# Side-chain changes in a nanobody against a deazaflavin-dependent oxidoreductase

The surface covered by this nanobody has two main parts: a largely hydrophobic patch formed by the target's N-terminus and nearby strands, and a mostly helical stretch rich in tyrosine. The target is a deazaflavin-dependent oxidoreductase of the nitroreductase family, from the Terrabacteria group. All structures and effects described here come from computation, not from experiment.

Target sequence: MPVIELTTIGRKSGQERAVLLTSPLQEGDTLVVVASRGGDDHHPAWYLNLVQNPQVGVVLKGQPKQQMTARVATSAERERMWPTVTATYKGYAGYQSKTDREIPLVLLEPIS

Starting nanobody (VHH): EVQLVESGGGLVQAGGSLRLSCVASGIDLEDGIIAWYRQPPGNERDWVATIYEDSTDYADSVKGRFTVSRDNAKNTLYLQMNSLEPEDTATYYCWDFFNEIWGQGTLVTVSS

The two are predicted to dock like this:
């Protein structure tokens, strides 16, 4: 399960904000990340930031920072991906059980 | 209160070995996604290894030389570092992805 550093633009401050995330699923060069916030009822700040500004920076395990486009998975994509996400780390199912919020999946896609 | 405390750093000659410990309190390491990071002098923090459930991942630069393990009874994460090189000189930190908590770090110096 790769580790990434995700840089988003703060929706209130306009400043870059960096967070460390794991990616439980990759499809080609697309990295899937989970907006779980440990099962909290509120979305993490990085998710809200990328919904407003989908241009994000990604550092993948010692590789140079690259620009990517963030996109929230559709309901069909989430339904397809969720079994693999929870098989990779079953704690994600635990987080989902703690909240009525449907925990989003976010696709970090290369800029073509 | 969640705390991570690293220990075991020191001065070692190239080709030598060292074992680092990260003792956790306030969380169970068994249930988490926990990583080792390192910060070389004057440089940014680099990912080293991750452990989650029964799985481990390693950065390419340490694969085959470093081994992460967990003792759930002692709530302790270990990093066994073999075949050390001067480039491994850094302050080593453990990181909890769920609580977003760093330890204080332990310095490893590898002399040529």
């Amino acid at each position: 399960m790769p580790v990434i550093e995700l840089t988003t633009i703060g929706r209130k401050s306009g400043q870059e904000r960096a967070v460390l995330l794991t990616s439980p699923l990759q499809e080609g060069d697309t990295l899937v990340v989970v907006a779980s916030r440990g099962g909290d009822d509120h979305h993490p700040a990085w998710y809200l930031n990328l919904v407003q500004n989908p241009q994000v920076g990604v550092v993948l395990k010692g590789q140079p920072k690259q620009q990517m486009t963030a996109r929230v998975a559709t309901s069909a994509e989430r339904e397809r991906m969720w079994p693999t996400v929870t098989a990779t780390y079953k704690g994600y199912a635990g987080y989902q059980s703690k909240t009525d919020r449907e925990i989003p999946l976010v696709l970090l896609e290369p800029i073509s | 209160e969640v705390q991570l405390v690293e220990s075991g750093g020191g001065l070692v000659q190239a080709g030598g070995s060292l074992r680092l410990s990260c003792v956790a309190s306030g969380i169970d390491l068994e249930d988490g996604i926990i990583a080792w990071y390192r910060q070389p002098p004057g440089n940014e923090r680099d990912w080293v290894a991750t452990i989650y459930e029964d799985s481990t991942d390693y950065a390419d630069s340490v694969k085959g030389r470093f081994t992460v393990s967990r003792d759930n009874a002692k709530n302790t994460l270990y990093l066994q570092m073999n075949s050390l090189e001067p480039e491994d000189t850094a302050t080593y930190y453990c990181w909890d992805f769920f609580n977003e908590i760093w330890g204080q770090g332990t310095l490893v110096t590898v002399s040529s």

Residues are numbered sequentially along each chain, not by an antibody scheme. At the start, binder Y37, W95, F97 and W102 gather around target L20, while binder W47 rests against target V3 and K61. CDR1 and CDR2 engage target M1 and T88 to K90, and F98 in CDR3 reaches target G38 and Y95. Each design is compared with its parent, the best design up to that point.

## G32T in the starting design

With G32T in CDR1, the design is predicted to bind far worse. The glycine only grazes target Y89, and with threonine the nanobody cannot be placed reliably. A β-branched residue restricts the backbone and may not suit the loop in this parent, but no contacts are available to confirm this.

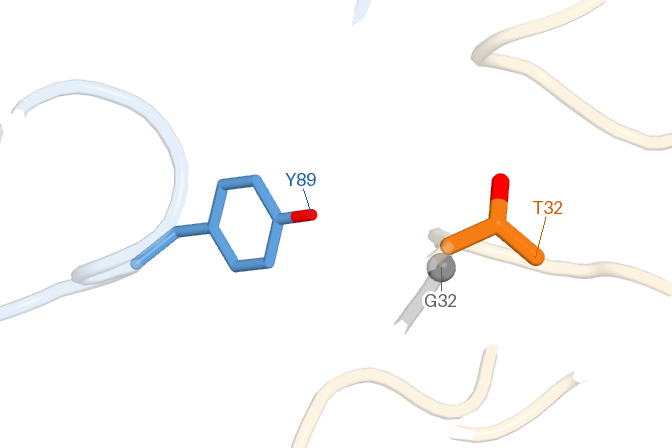
G32T near target Y89, laid onto the parent's pose, with the old side chain gray, the new one orange and target residues blue. Dashes in these pictures mark polar contacts in a single prediction; the description keeps to bonds found in a majority of the models.

## T50V

The modelled interface deteriorates sharply with T50V in CDR2. Threonine makes marginal contact with target V3, and valine leaves no dependable model of the complex. The two are similar in size and shape, which suggests that the hydroxyl matters, perhaps to the binder's own structure.

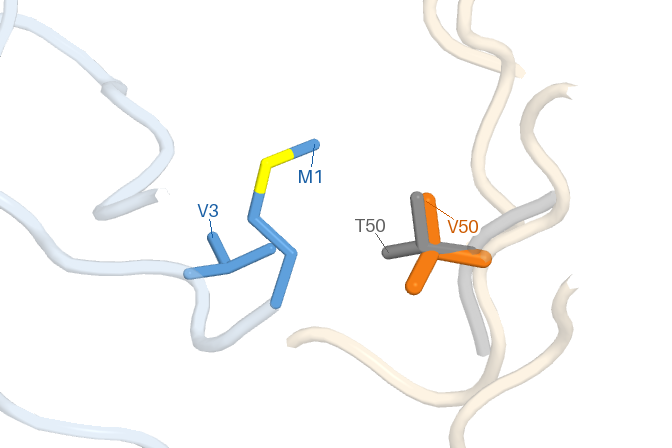
T50V laid onto the parent's pose, with target M1 and V3.

## D28T

D28T, in CDR1, is expected to enhance affinity. Neither residue touches the target consistently, so the contacts do not explain the gain; an indirect effect of charge or loop shape is possible. This design becomes the parent.

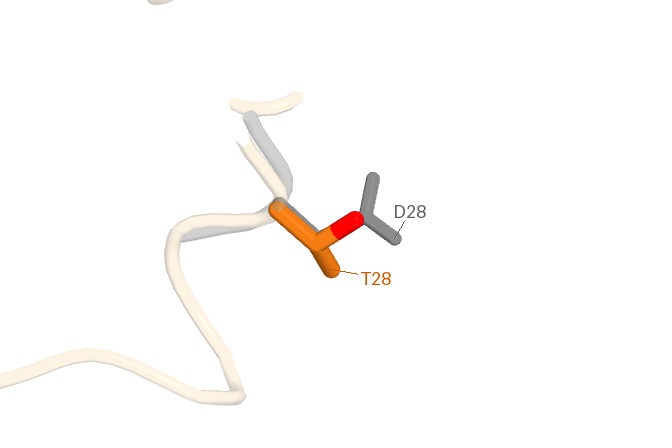
D28T, with no target residue close enough to be drawn.

## G32T on the D28T parent

Combined with D28T, G32T again has a strongly negative predicted effect. The glycine's slight contact with target Y89 gives way to an uncertain placement of the whole binder, and the parent keeps G32.

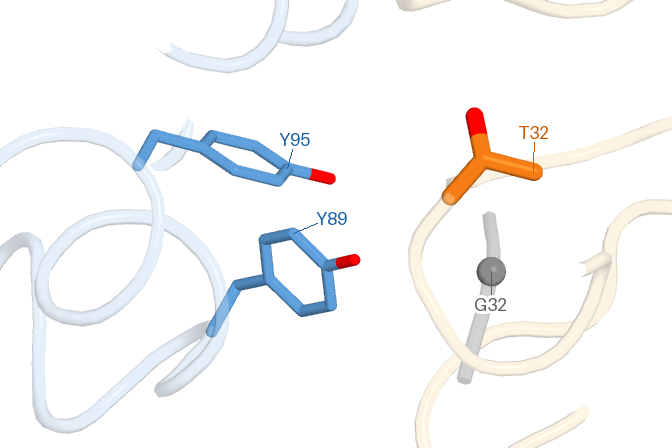
G32T with target Y89 and Y95.

## Y52M

Y52M, in CDR2, is expected to reduce affinity greatly. The tyrosine hydrogen-bonds to the backbone of target M1 and lies against M1, T88 and Y89, bridging the two parts of the site. Methionine yields no reliable complex, plausibly because it supplies neither the flat ring nor the hydroxyl.

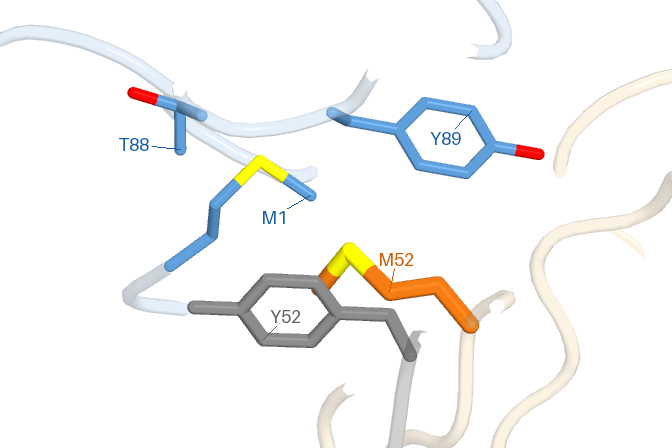
Y52M with target M1, T88 and Y89.

## E53K

The design carrying E53K in CDR2 is predicted to bind much worse. Glutamate sits against target Y89 and K90 and hydrogen-bonds to the K90 backbone, whereas lysine leaves the binding mode unresolved. Losing a hydrogen-bond acceptor and placing a positive charge beside a target lysine may both contribute.

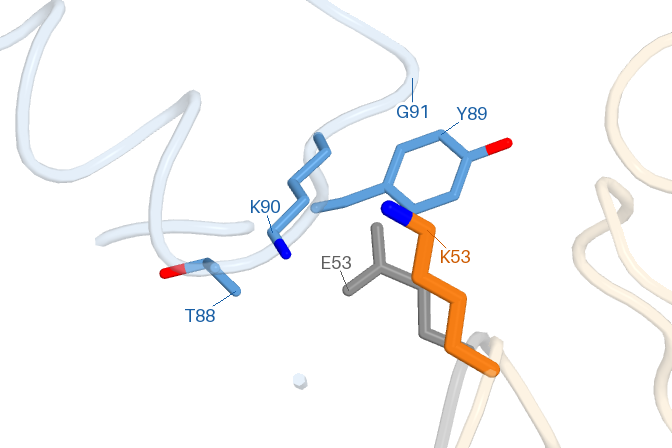
E53K laid onto the parent's pose, with target T88, Y89, K90 and G91.

## Y52K

With Y52K the modelled interface deteriorates severely. No trustworthy arrangement replaces the tyrosine's contacts with target M1, T88 and Y89. Lysine can donate hydrogen bonds but is flexible, like methionine, so both results point to a need for the rigid aromatic side chain.

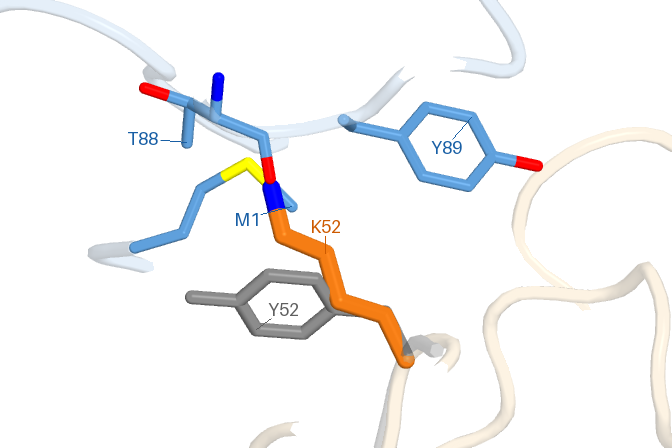
Y52K laid onto the parent's pose, with target M1, T88 and Y89.

## Y58D

The predicted effect of Y58D, in CDR2, is neutral. Neither tyrosine nor aspartate makes lasting contact with the target, which probably explains why so different a side chain is tolerated. The change is not carried forward.

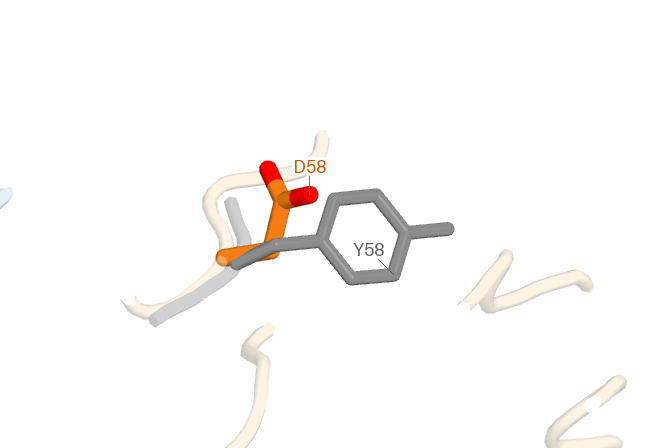
Y58D, with no target residue near enough to show.

## Y58V

Y58V likewise leaves expected affinity about the same. Valine also stays clear of the target, so aromatic, acidic and aliphatic residues appear to serve equally here. The parent retains Y58.

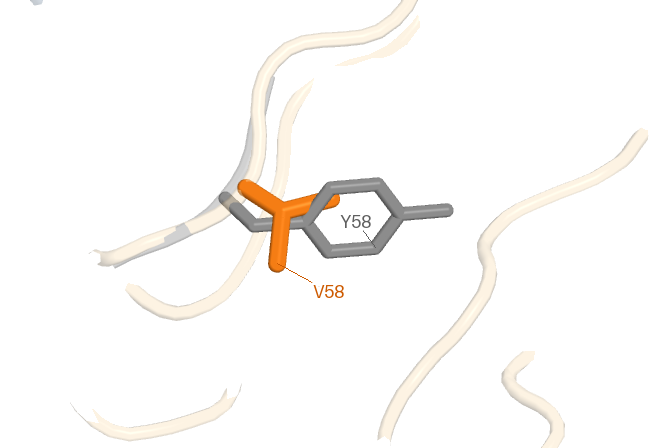
Y58V, with no target residue within drawing distance.

## F98I

The modelled interface improves with F98I in CDR3. In the D28T parent, phenylalanine leans on target G38 without the Y95 contact seen at the start; isoleucine settles against target Y95 instead. A compact branched side chain may find a better hydrophobic partner in that tyrosine than the ring finds in a loop glycine. D28T/F98I becomes the parent.

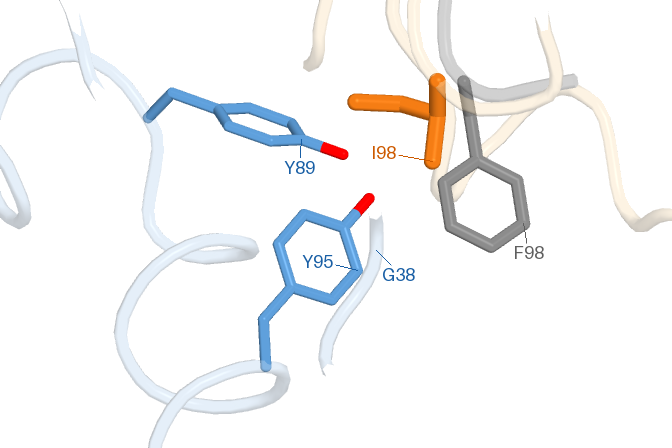
F98I with target G38, Y89 and Y95.

## E53L

E53L has a large negative predicted effect. Leucine preserves the packing against target Y89 and K90 but loses the hydrogen bond to the K90 backbone. Elsewhere, binder W47 gains contact with target K61, and binder Y52 parts from target T88. Taken with E53K, this suggests that position 53 depends on glutamate's polar end and that packing alone is insufficient.

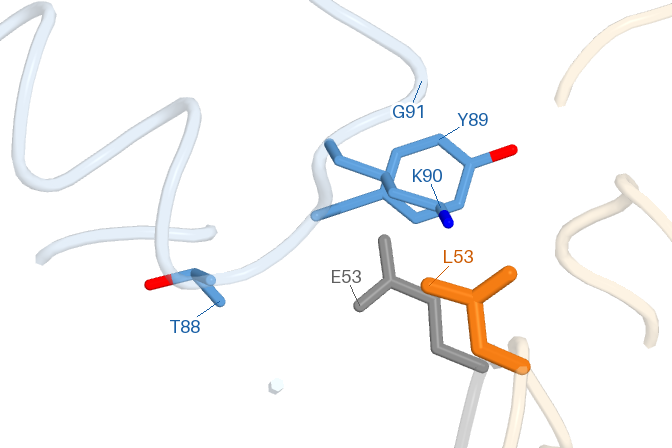
E53L with target T88, Y89, K90 and G91.

## D31S

The design with D31S in CDR1 is predicted to bind about as well as its parent. Both residues make the same backbone hydrogen bond to target Y89, an interaction that seems not to need the carboxylate. The parent keeps D31.

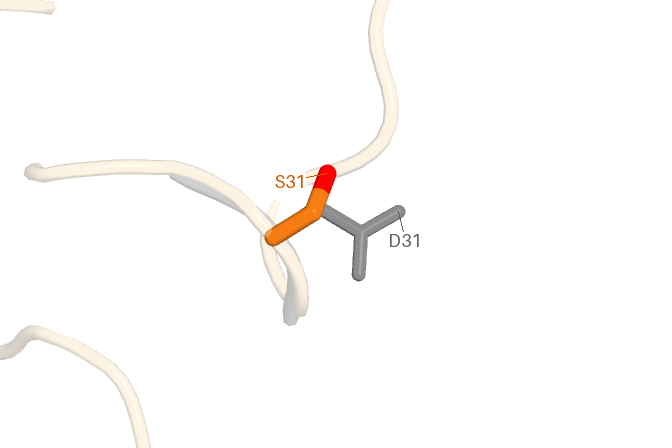
D31S, with no target residue close enough to appear.

## W95V

W95V, in CDR3, is expected to reduce affinity substantially. Tryptophan covers part of target L20, while valine has no persistent contact with the target. The short side chain probably cannot reach the leucine and leaves a gap in the aromatic cluster around it.

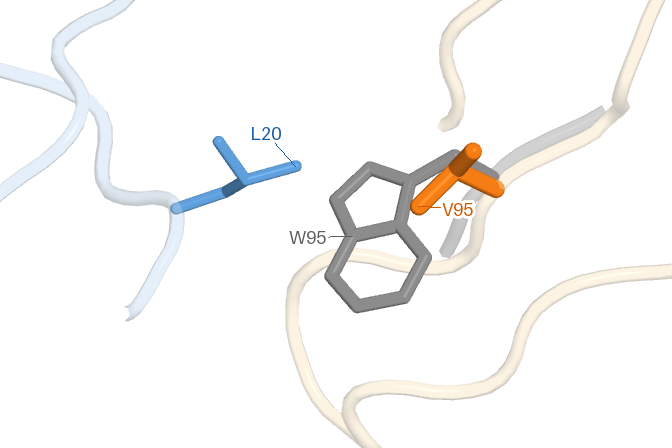
W95V with target L20.

## T50Y

The modelled interface deteriorates greatly with T50Y. Where threonine only brushes target V3, tyrosine presses against M1 and V3 and hydrogen-bonds to the M1 backbone. Binder D31 also gains a backbone hydrogen bond to target Y95, and binder E100 now touches target V19 and hydrogen-bonds to target W46.

However, binder Y52 and D57 both lose their hydrogen bonds to the target M1 backbone, and Y52 loses target T88. The bulky ring appears to displace interactions worth more than those it adds.

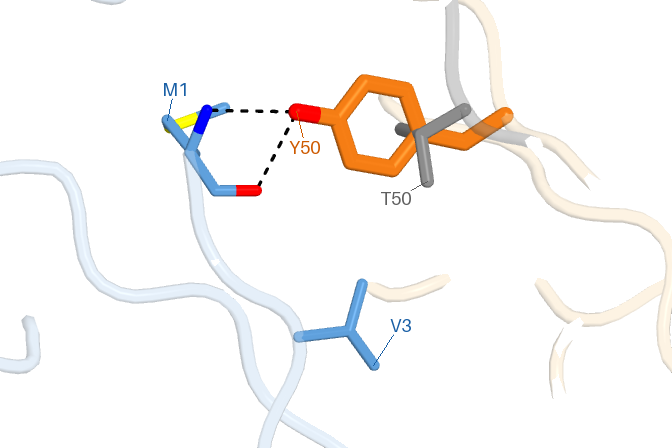
T50Y with target M1 and V3.

## D57N on the D28T/F98I parent

With D57N in CDR2, the nanobody is predicted to bind far worse. Aspartate hydrogen-bonds to the backbone of target M1, which asparagine scarcely reaches, and a new contact between binder W47 and target K61 does not compensate. Since the side chains are close in size, the charged carboxylate is probably the better partner for the start of the target chain.

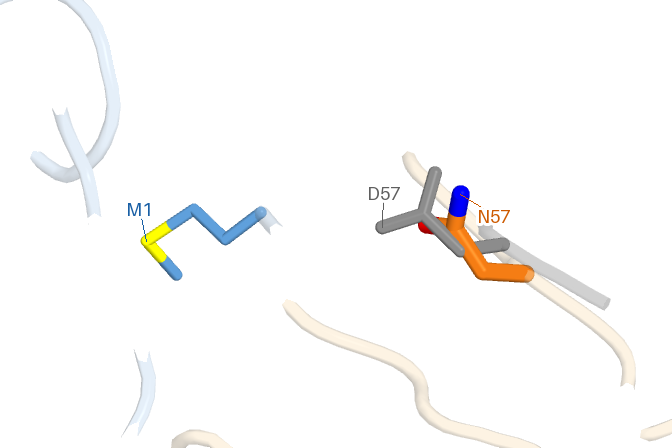
D57N with target M1.

## W95L

The predicted effect of W95L is strongly negative. Replacing the tryptophan that lies against target L20 leaves the complex without a well-defined arrangement. Leucine is larger than valine yet also fails, implying that hydrophobicity cannot substitute for the broad indole surface.

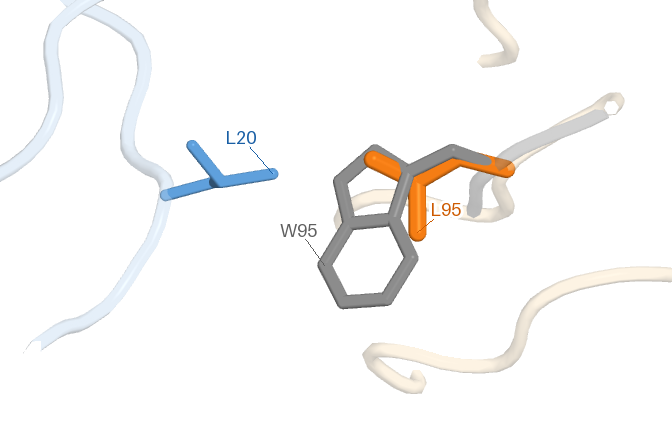
W95L laid onto the parent's pose, with target L20.

## F97Q

A large reduction in affinity is expected from F97Q in CDR3. Phenylalanine lies across the target's strands, touching V3, L20, L21 and T22; with glutamine, no convincing complex emerges. A polar amide is presumably a poor match for this mostly nonpolar patch.

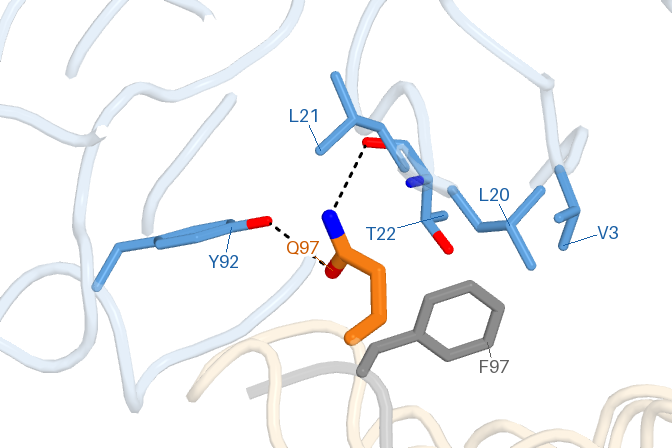
F97Q with target V3, L20, L21, T22 and Y92.

## G32T on the D28T/F98I parent

On this parent, G32T improves the modelled interface. Threonine forms a backbone hydrogen bond to target Y89, which glycine hardly contacts. Binder D31 adds a backbone hydrogen bond to target Y95, while binder Y52 loses its contact with target T88.

This design differs from the much poorer D28T/G32T only by F98I, so the predicted effect of T32 depends on position 98. Isoleucine may leave CDR1 room to settle near target Y89 and Y95, although that mechanism is an inference. D28T/G32T/F98I becomes the parent.

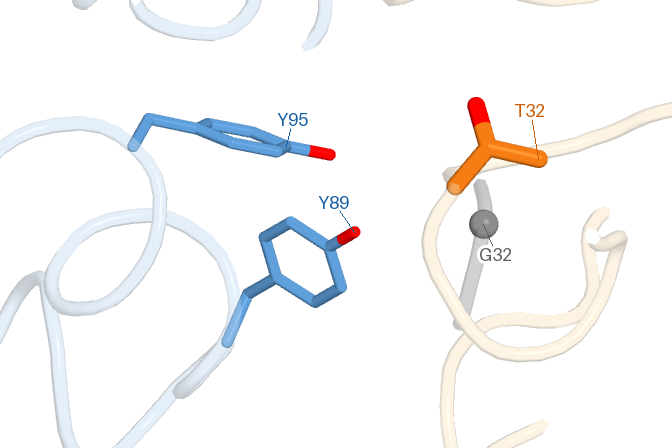
G32T with target Y89 and Y95.

## D57N on the D28T/G32T/F98I parent

In this background, the design with D57N is again predicted to bind worse, though by a smaller margin. Asparagine makes no stable target contact, and the hydrogen bonds from binder positions 57 and 52 to the target M1 backbone both disappear. Aspartate may therefore also help hold CDR2 in place, and it is retained.

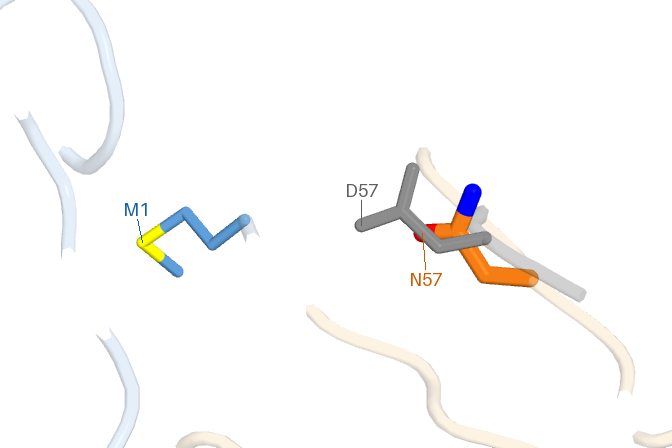
D57N with target M1.

## The D28T/G32T/F98I design

The best design overall is D28T/G32T/F98I. It is predicted to bind far better than the starting nanobody, and its interface is modelled with confidence.

Final sequence: EVQLVESGGGLVQAGGSLRLSCVASGITLEDTIIAWYRQPPGNERDWVATIYEDSTDYADSVKGRFTVSRDNAKNTLYLQMNSLEPEDTATYYCWDFINEIWGQGTLVTVSS

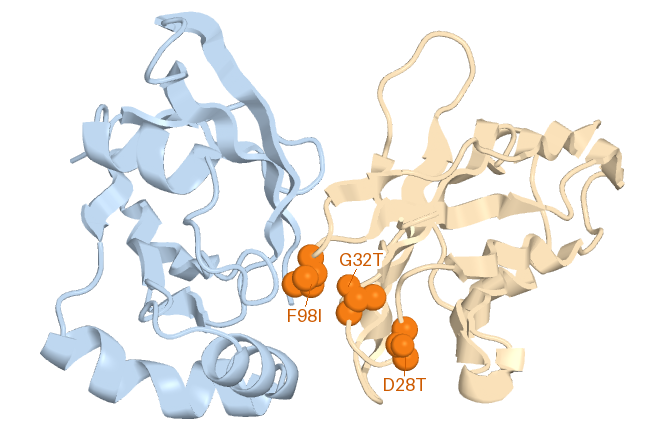
The whole final complex, with the target pale blue, the binder pale orange and the side chains of D28T/G32T/F98I as orange spheres.

On the target's strands, the predictions favor large aromatic side chains: binder W95 against target L20, and binder F97 across target V3 and L20 to T22. Binder Y37, W47 and W102 also cover this patch, and I33 touches target M1 and Y89, but these positions are untested.

At the target's N-terminus and helical stretch, the predictions favor hydrogen bonds to the target backbone. Binder Y52 and D57 supply them at M1, and binder E53 at K90 and, in the final design, G91. Isoleucine is preferred to phenylalanine at binder position 98, against target Y95, and threonine at position 32 helps only in the design that contains I98. Threonine is also favored at position 28, without a contact to explain it, while positions 31 and 58 tolerate the changes tried.

The predictions argue against smaller aliphatic residues at binder position 95, a polar amide at 97, flexible chains at 52, loss of the carboxylate at 53 or 57, and valine or tyrosine in place of T50. They also caution against adding contacts at the expense of the existing hydrogen bonds to target M1.